Engineer: The target is the HPr-like protein Crh from Oscillospiraceae, and the site spans helices and neighbouring loops. The binder is a nanobody, numbered sequentially along its chain.

Target sequence: MIRVKITDRNGLHARPAGLVTSIAQAYPGEVFLEKGHERCNAKNIFAVMALEAEYGDFVNVIACGKNSEKIEKEIEKAIQGFDEASSGERSF

Starting nanobody: QVQLQESGGGLVQAGGSLRLSCVASGRISSNNIMVWFRQAPGKERKFVAAILGGTTVYAESVKGRFTISRDNAKNTVHLQMNSLKPEDTAVYYCHSFNVVTLPEYWGKGTQVTVSS

Predicted structure:
């Protein structure tokens, strides 16, 4: 489990939510995001969006299984905008 | 490349309704999640509603009052806003992300002002 601060001013909007979901879906074990007492299945983009995680919020990333720490760090990078899937440009 | 253009904003009294539209000028597929965000003065952008493949999700603050819908033939997403409150006053942004190809897009926003 790792605790991640939302540093994107648009919060956990569709781009990071979609990237988180892609990473989680490729992982064979369970993956959860948790904000306060709300927990969601990170493999479901709608559940991630419905968490309503905003700029400055903290979310826990919880992967269950083999290589969980690696997957948690990949998800952290996606949440914070350091993902390799971007073209290297930060347009907004 | 996709450009998003919002319309339908304006001034409305509390309890009233507005219908926002977002028209895409490029190709939008079933793999594009379409999202409405809003930004009140001095605040960060906040999630309102999303639609992908006919499935919808809403922010808790708008459930039962707002409805998102999508017309793929017209490349258009709508936000029907009923029972409007002064707290709904914001610039409303259309936002899209293709979950397969990964580009994201934002519109320029449309102002909604709800007077008491």
């Amino acid at each position: 489990m790792i605790r991640v601060k939302i540093t994107d001013r648009n919060g956990l909007h569709a781009r990071p939510a979609g990237l988180v979901t892609s990473i989680a879906q490729a992982y064979p074990g369970e993956v959860f995001l948790e904000k306060g007492h709300e927990r969601c299945n990170a493999k479901n983009i709608f559940a991630v969006m419905a968490l309503e995680a905003e700029y400055g919020d903290f979310v826990n990333v919880i992967a269950c299984g083999k290589n969980s720490e690696k997957i948690e760090k990949e998800i952290e990078k996606a949440i914070q905008g350091f993902d390799e899937a971007s073209s290297g440009e930060r347009s907004f | 490349q996709v450009q998003l253009q919002e319309s339908g904003g304006g001034l409305v009294q509390a309890g009233g309704s507005l219908r926002l539209s977002c028209v895409a000028s490029g190709r939008i597929s079933s793999n594009n999640i379409m999202v409405w965000f809003r930004q009140a003065p001095g605040k960060e952008r906040k999630f309102v509603a999303a639609i992908l493949g006919g499935t919808t999700v809403y922010a808790e603050s708008v459930k039962g009052r707002f409805t998102i819908s999508r017309d793929n033939a017209k490349n258009t997403v709508h936000l029907q806003m009923n029972s409007l409150k002064p707290e709904d006053t914001a610039v409303y942004y259309c936002h899209s992300f293709n979950v397969v190809t990964l580009p994201e897009y934002w519109g320029k926003g449309t102002q909604v002002t709800v007077s008491s």

Analyst: Every structure and outcome we discuss is a computational prediction, and none is a measurement.

Engineer: The starting nanobody is our working design. What does H95N+E104D do in CDR3?

Analyst: It is expected to give a weaker binder. H95 rests against target H13 and A14 and hydrogen-bonds to the A14 backbone, while binder E104 hydrogen-bonds to target H13 and touches R15. The shorter replacements may not reach, but their placement is uncertain.

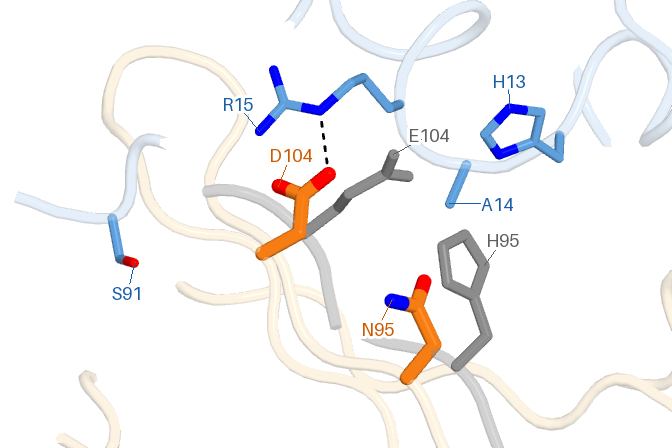
H95N+E104D near target H13, A14 and R15, with old side chains gray, new ones orange and target residues blue. Here and below, any dashes link polar atoms that lie close in one sampled model; only those that persist from model to model count as bonds in the text.

Engineer: And E104L alone?

Analyst: Far inferior by the score, with no reliable binding arrangement. Leucine cannot make glutamate's hydrogen bond to target H13 or offer a negative charge beside target R15, and either loss could matter.

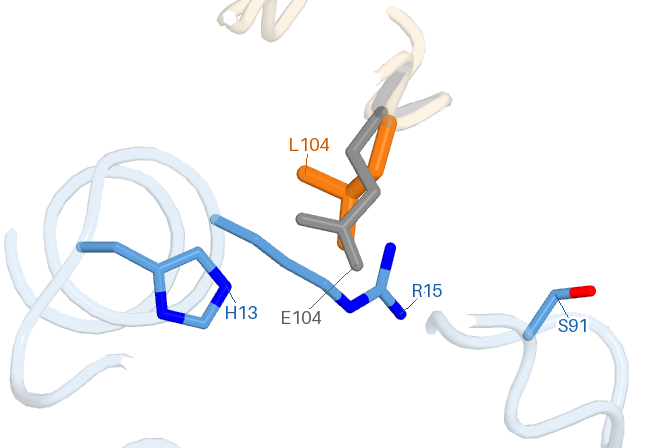
E104L overlaid on the earlier pose, near target H13 and R15.

Engineer: What about A50L+A59L in CDR2?

Analyst: A much weaker binder is expected. Binder A50 only grazes target F46, as binder A59 does target E52. Leucines might crowd these spots, though the variant cannot be placed well enough to tell.

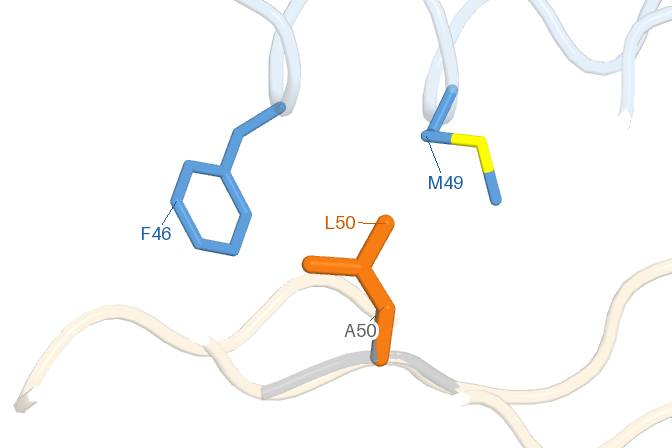
A50L overlaid on the earlier pose, near target F46 and M49.

Engineer: How does I33N fare in CDR1?

Analyst: It is far inferior by the score. Isoleucine makes a nonpolar contact with target I45. The new geometry is uncertain, but asparagine's polar amide probably suits that greasy surface poorly.

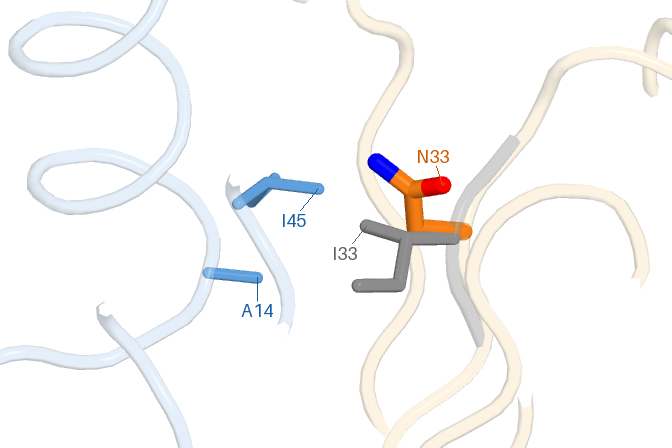
I33N overlaid on the earlier pose, near target A14 and I45.

Engineer: This round spans CDR2 and CDR3 with I51V+F97R. The result?

Analyst: It is expected to be a much weaker binder, and no clear pose emerges. I51 hardly meets target F46, whereas binder F97 lies across target A14, R15, G18 and L19. Trading that ring for a positive charge near R15 is the likelier cause, although the edits are not separated.

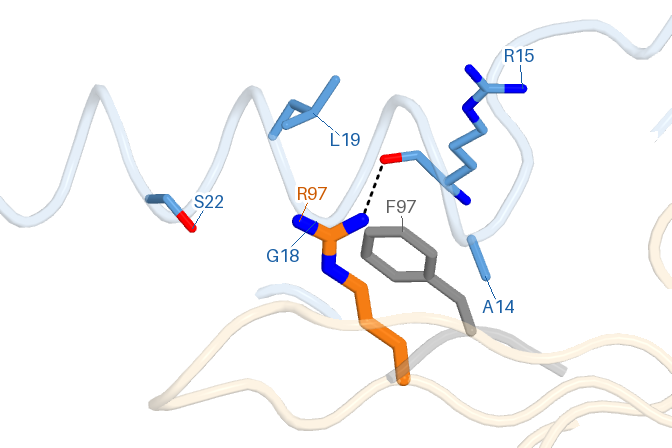
F97R beside target A14, R15, G18 and L19.

Engineer: And I51F?

Analyst: Inferior by the score. The marginal contact between I51 and target F46 does not explain this, and there is no dependable picture of where the ring goes.

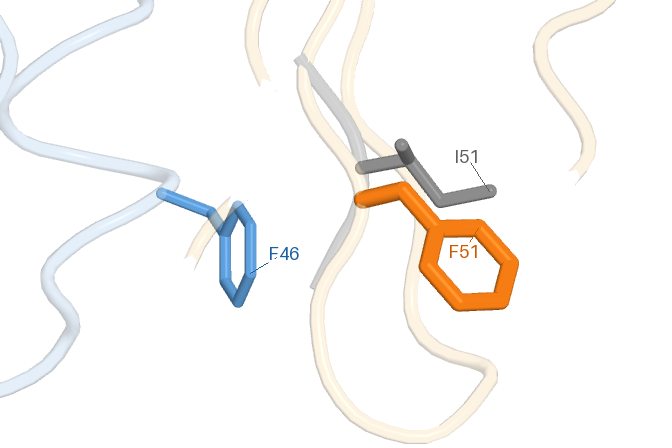
I51F beside target F46.

Engineer: What happens with S30D+I33L in CDR1?

Analyst: This is expected to be a stronger binder and becomes the working design. Binder position 30 has no lasting target contact before or after. Position 33 trades target I45 for A14 and M49. Leucine stays nonpolar but branches farther from the backbone, which may fit better, though D30 could also contribute.

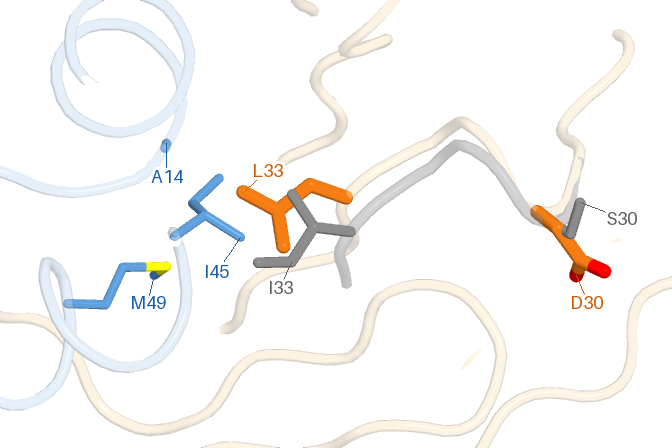
S30D+I33L with target A14, I45 and M49.

Engineer: What about L52I in CDR2?

Analyst: By the score, it is far inferior. Both isomers sit against target F46, so the contacts leave the loss unexplained. Branching nearer the backbone may alter the loop or its fit against the ring.

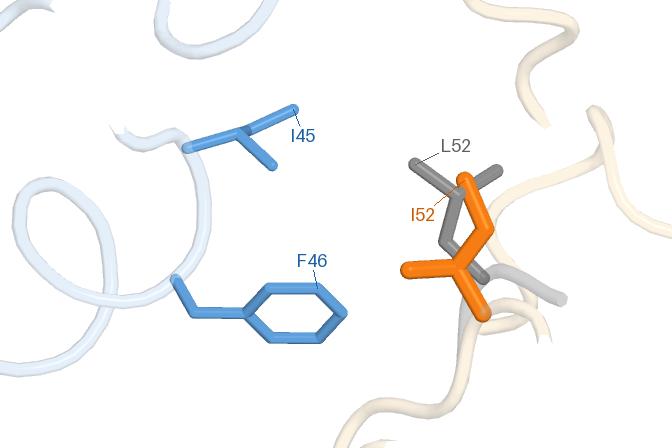
L52I beside target I45 and F46.

Engineer: And L52F+F97I?

Analyst: That pair is expected to make a much weaker binder, with no trustworthy pose. It enlarges the side chain facing target F46 and removes the ring lying on target A14, R15 and G18. Both replacements are hydrophobic, suggesting that shape matters at one or both positions.

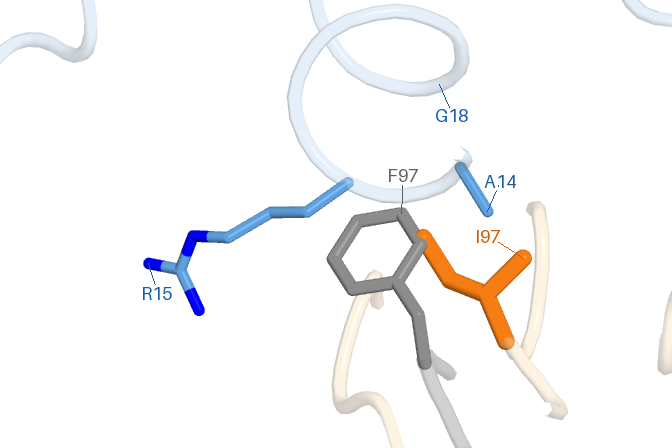
F97I beside target A14, R15 and G18.

Engineer: How does H95F compare?

Analyst: It is inferior by the score. Phenylalanine keeps histidine's contact with target A14, but binder L33 and F97 both lose theirs. The larger ring may displace its neighbours from that small alanine.

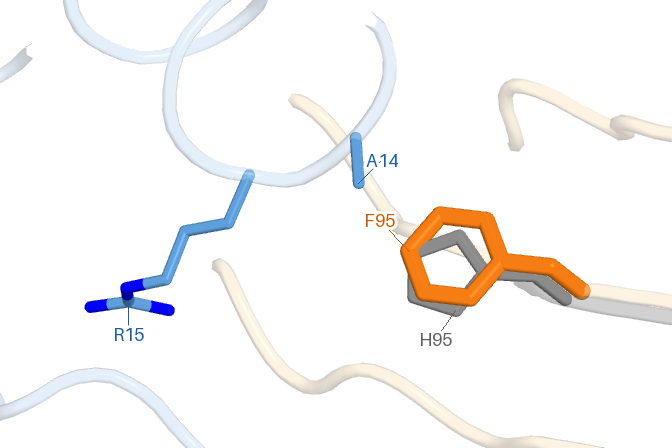
H95F beside target A14 and R15.

Engineer: What does V99L+L102R do in CDR3?

Analyst: It is superior by the score, so both edits join the working design. V99 has no consistent contact, while L99 brushes target G18 and I45. Binder R102 retains leucine's backbone hydrogen bond to target R15 and its packing against L19, and adds a hydrogen bond to target S22. Arginine's long stem can pack while its tip reaches a polar partner, a plausible benefit, though neither edit is isolated.

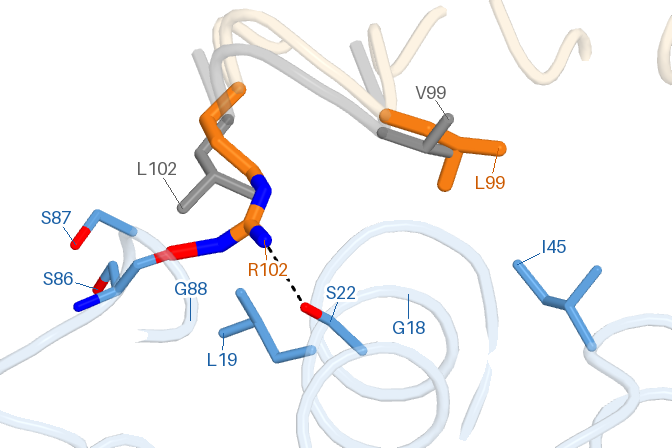
V99L+L102R with target G18, L19, S22 and I45.

Engineer: And H95Q?

Analyst: The expectation is a weaker binder. Histidine sits against target A14, which glutamine only skims. A flexible amide seems to fill this space less well than a compact ring.

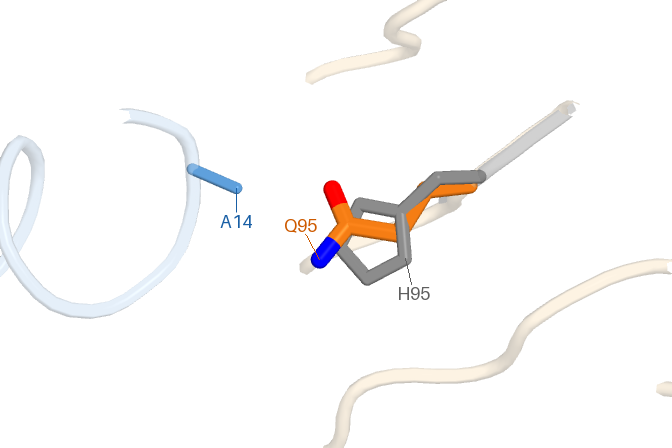
H95Q beside target A14.

Engineer: This round has V57Y+A59L in CDR2. How does it go?

Analyst: It comes out far inferior by the score. Tyrosine keeps valine's contacts with target F46 and A50, adding M49 and a hydrogen bond to E52, and binder F97 gains target G18. However, binder position 59 loses its faint touch on target E52, binder L33 and A50 lose target M49, and binder K46 loses target E54. The added bulk may buy local contacts at the expense of the wider fit.

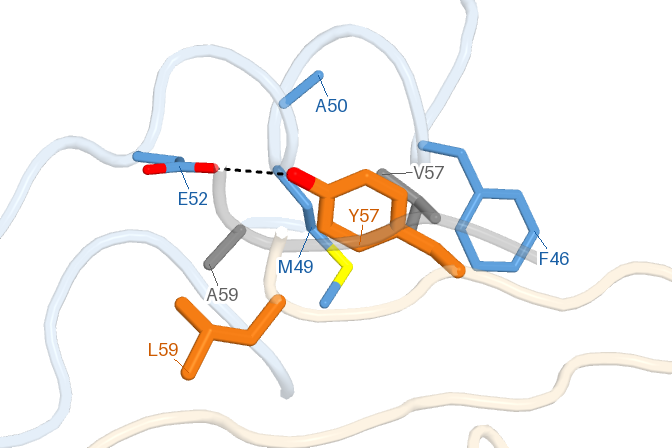
V57Y+A59L with target F46, M49, A50 and E52.

Engineer: What about T55F+E104K, in CDR2 and CDR3?

Analyst: A far weaker binder is expected, and its placement is unresolved. T55 lies against target F46, and binder E104 against target R15. Lysine could repel that arginine, but the bulky ring at 55 may also be responsible.

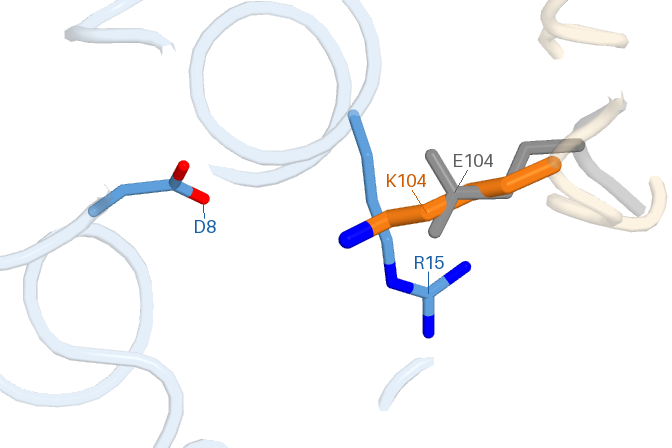
E104K overlaid on the earlier pose, near target D8 and R15.

Engineer: And R102K+E104Y?

Analyst: Greatly inferior by the score. Lysine keeps the hydrogen bond to target S22 but loses the L19 packing and the backbone bond to R15. Tyrosine still touches target R15, without glutamate's complementary charge. Those losses apparently outweigh new contacts from binder V35 to target A14 and binder F97 to target G18.

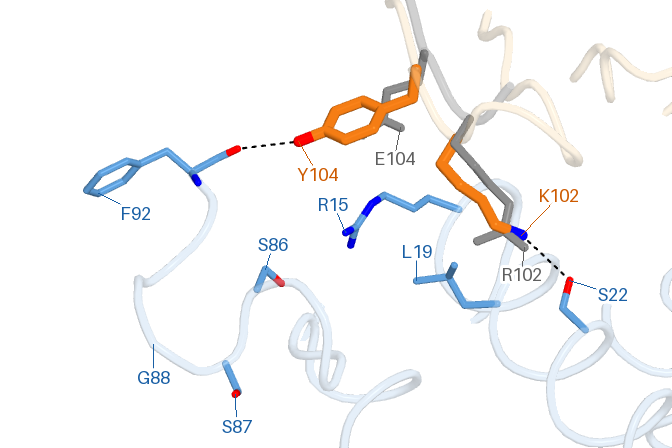
R102K+E104Y with target R15, L19 and S22.

Engineer: What comes of F97Q+R102G?

Analyst: It is expected to be a much weaker binder. The edits remove both the ring against target A14 and R15 and the side chain reaching target L19 and S22. Glycine may also loosen CDR3, but there is no firm pose to judge from.

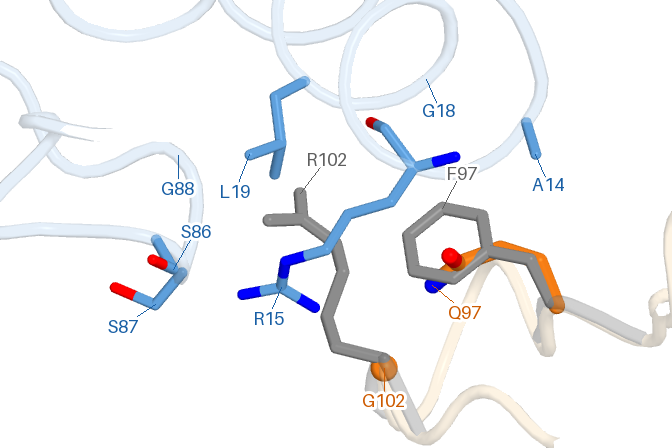
F97Q+R102G overlaid on the earlier pose, near target A14, R15, G18 and L19.

Engineer: How about T55F+H95R?

Analyst: This is far inferior by the score, with an uncertain arrangement. Threonine against target F46 and histidine against target A14 both give way to larger residues. Crowding is possible at either, and arginine's charge may be unwelcome beside alanine.

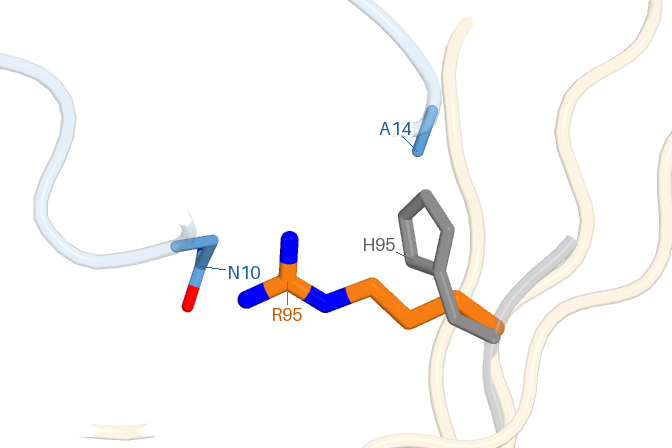
H95R overlaid on the earlier pose, near target N10 and A14.

Engineer: And T55G?

Analyst: A stronger binder is expected, and the working design takes the edit. Glycine makes only glancing contact with target F46, where threonine packs, so contacts do not explain the gain. Its backbone freedom may let CDR2 settle more comfortably.

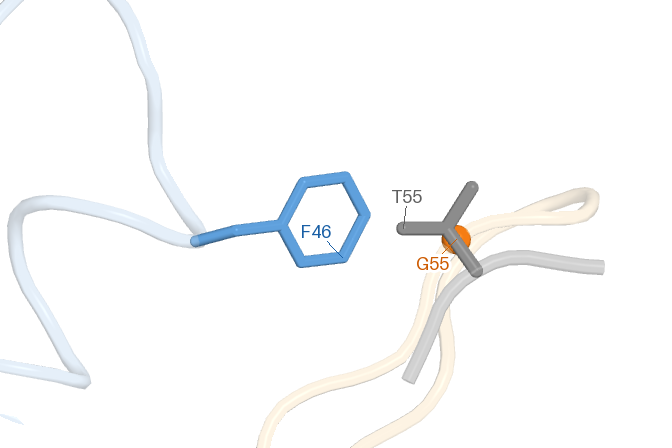
T55G beside target F46.

Engineer: What does N32D do in CDR1?

Analyst: It is about level by the score, so the working design keeps N32. Neither residue holds a contact with the target, which may be why the added charge matters little.

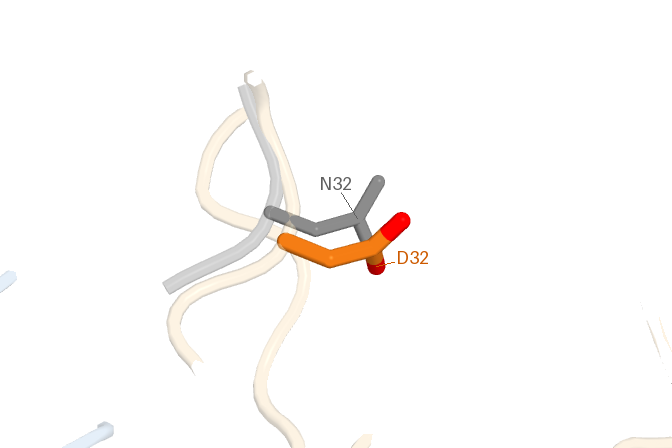
N32D, with no target residue close enough to draw.

Engineer: Which design is best overall?

Analyst: The one carrying S30D+I33L+T55G+V99L+L102R. It is expected to be a far stronger binder than the start, and its interface is predicted with confidence.

Its sequence: QVQLQESGGGLVQAGGSLRLSCVASGRISDNNLMVWFRQAPGKERKFVAAILGGGTVYAESVKGRFTISRDNAKNTVHLQMNSLKPEDTAVYYCHSFNLVTRPEYWGKGTQVTVSS

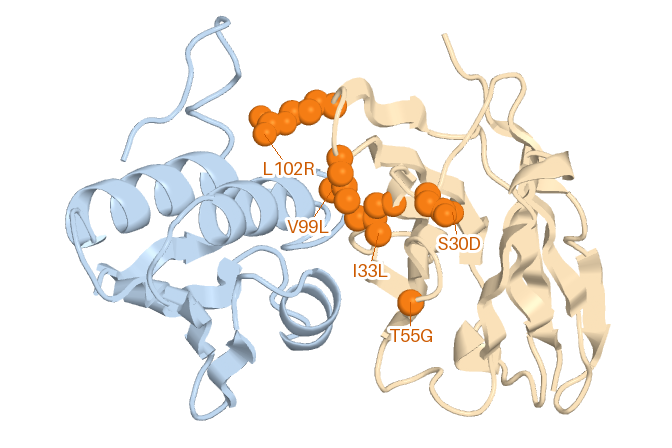
The final complex, with the target pale blue, the binder pale orange and side chains that differ from the start as orange spheres.

Engineer: So what does this target want from a binder?

Analyst: The predictions favor closely fitted nonpolar side chains over target A14, F46 and M49, supplied by binder L33, V35, A50, L52 and V57, with glycine at 55. In CDR3 they favor histidine at 95 against target A14, phenylalanine at 97 across A14 and R15, arginine at 102 reaching target L19 and S22, and glutamate at 104 beside target R15. Some of these preferences rest only on paired edits.

The unedited framework also takes part: binder F37, F47 and W106 together cover target N10, H13, A14 and M49, and binder E44 forms a salt bridge with target R9.

On the binder, the predictions argue against asparagine at 33, even an isomer swap at 52, replacing H95 or F97, and losing the negative charge at 104. They also disfavor extra bulk in CDR2, even where it adds contacts.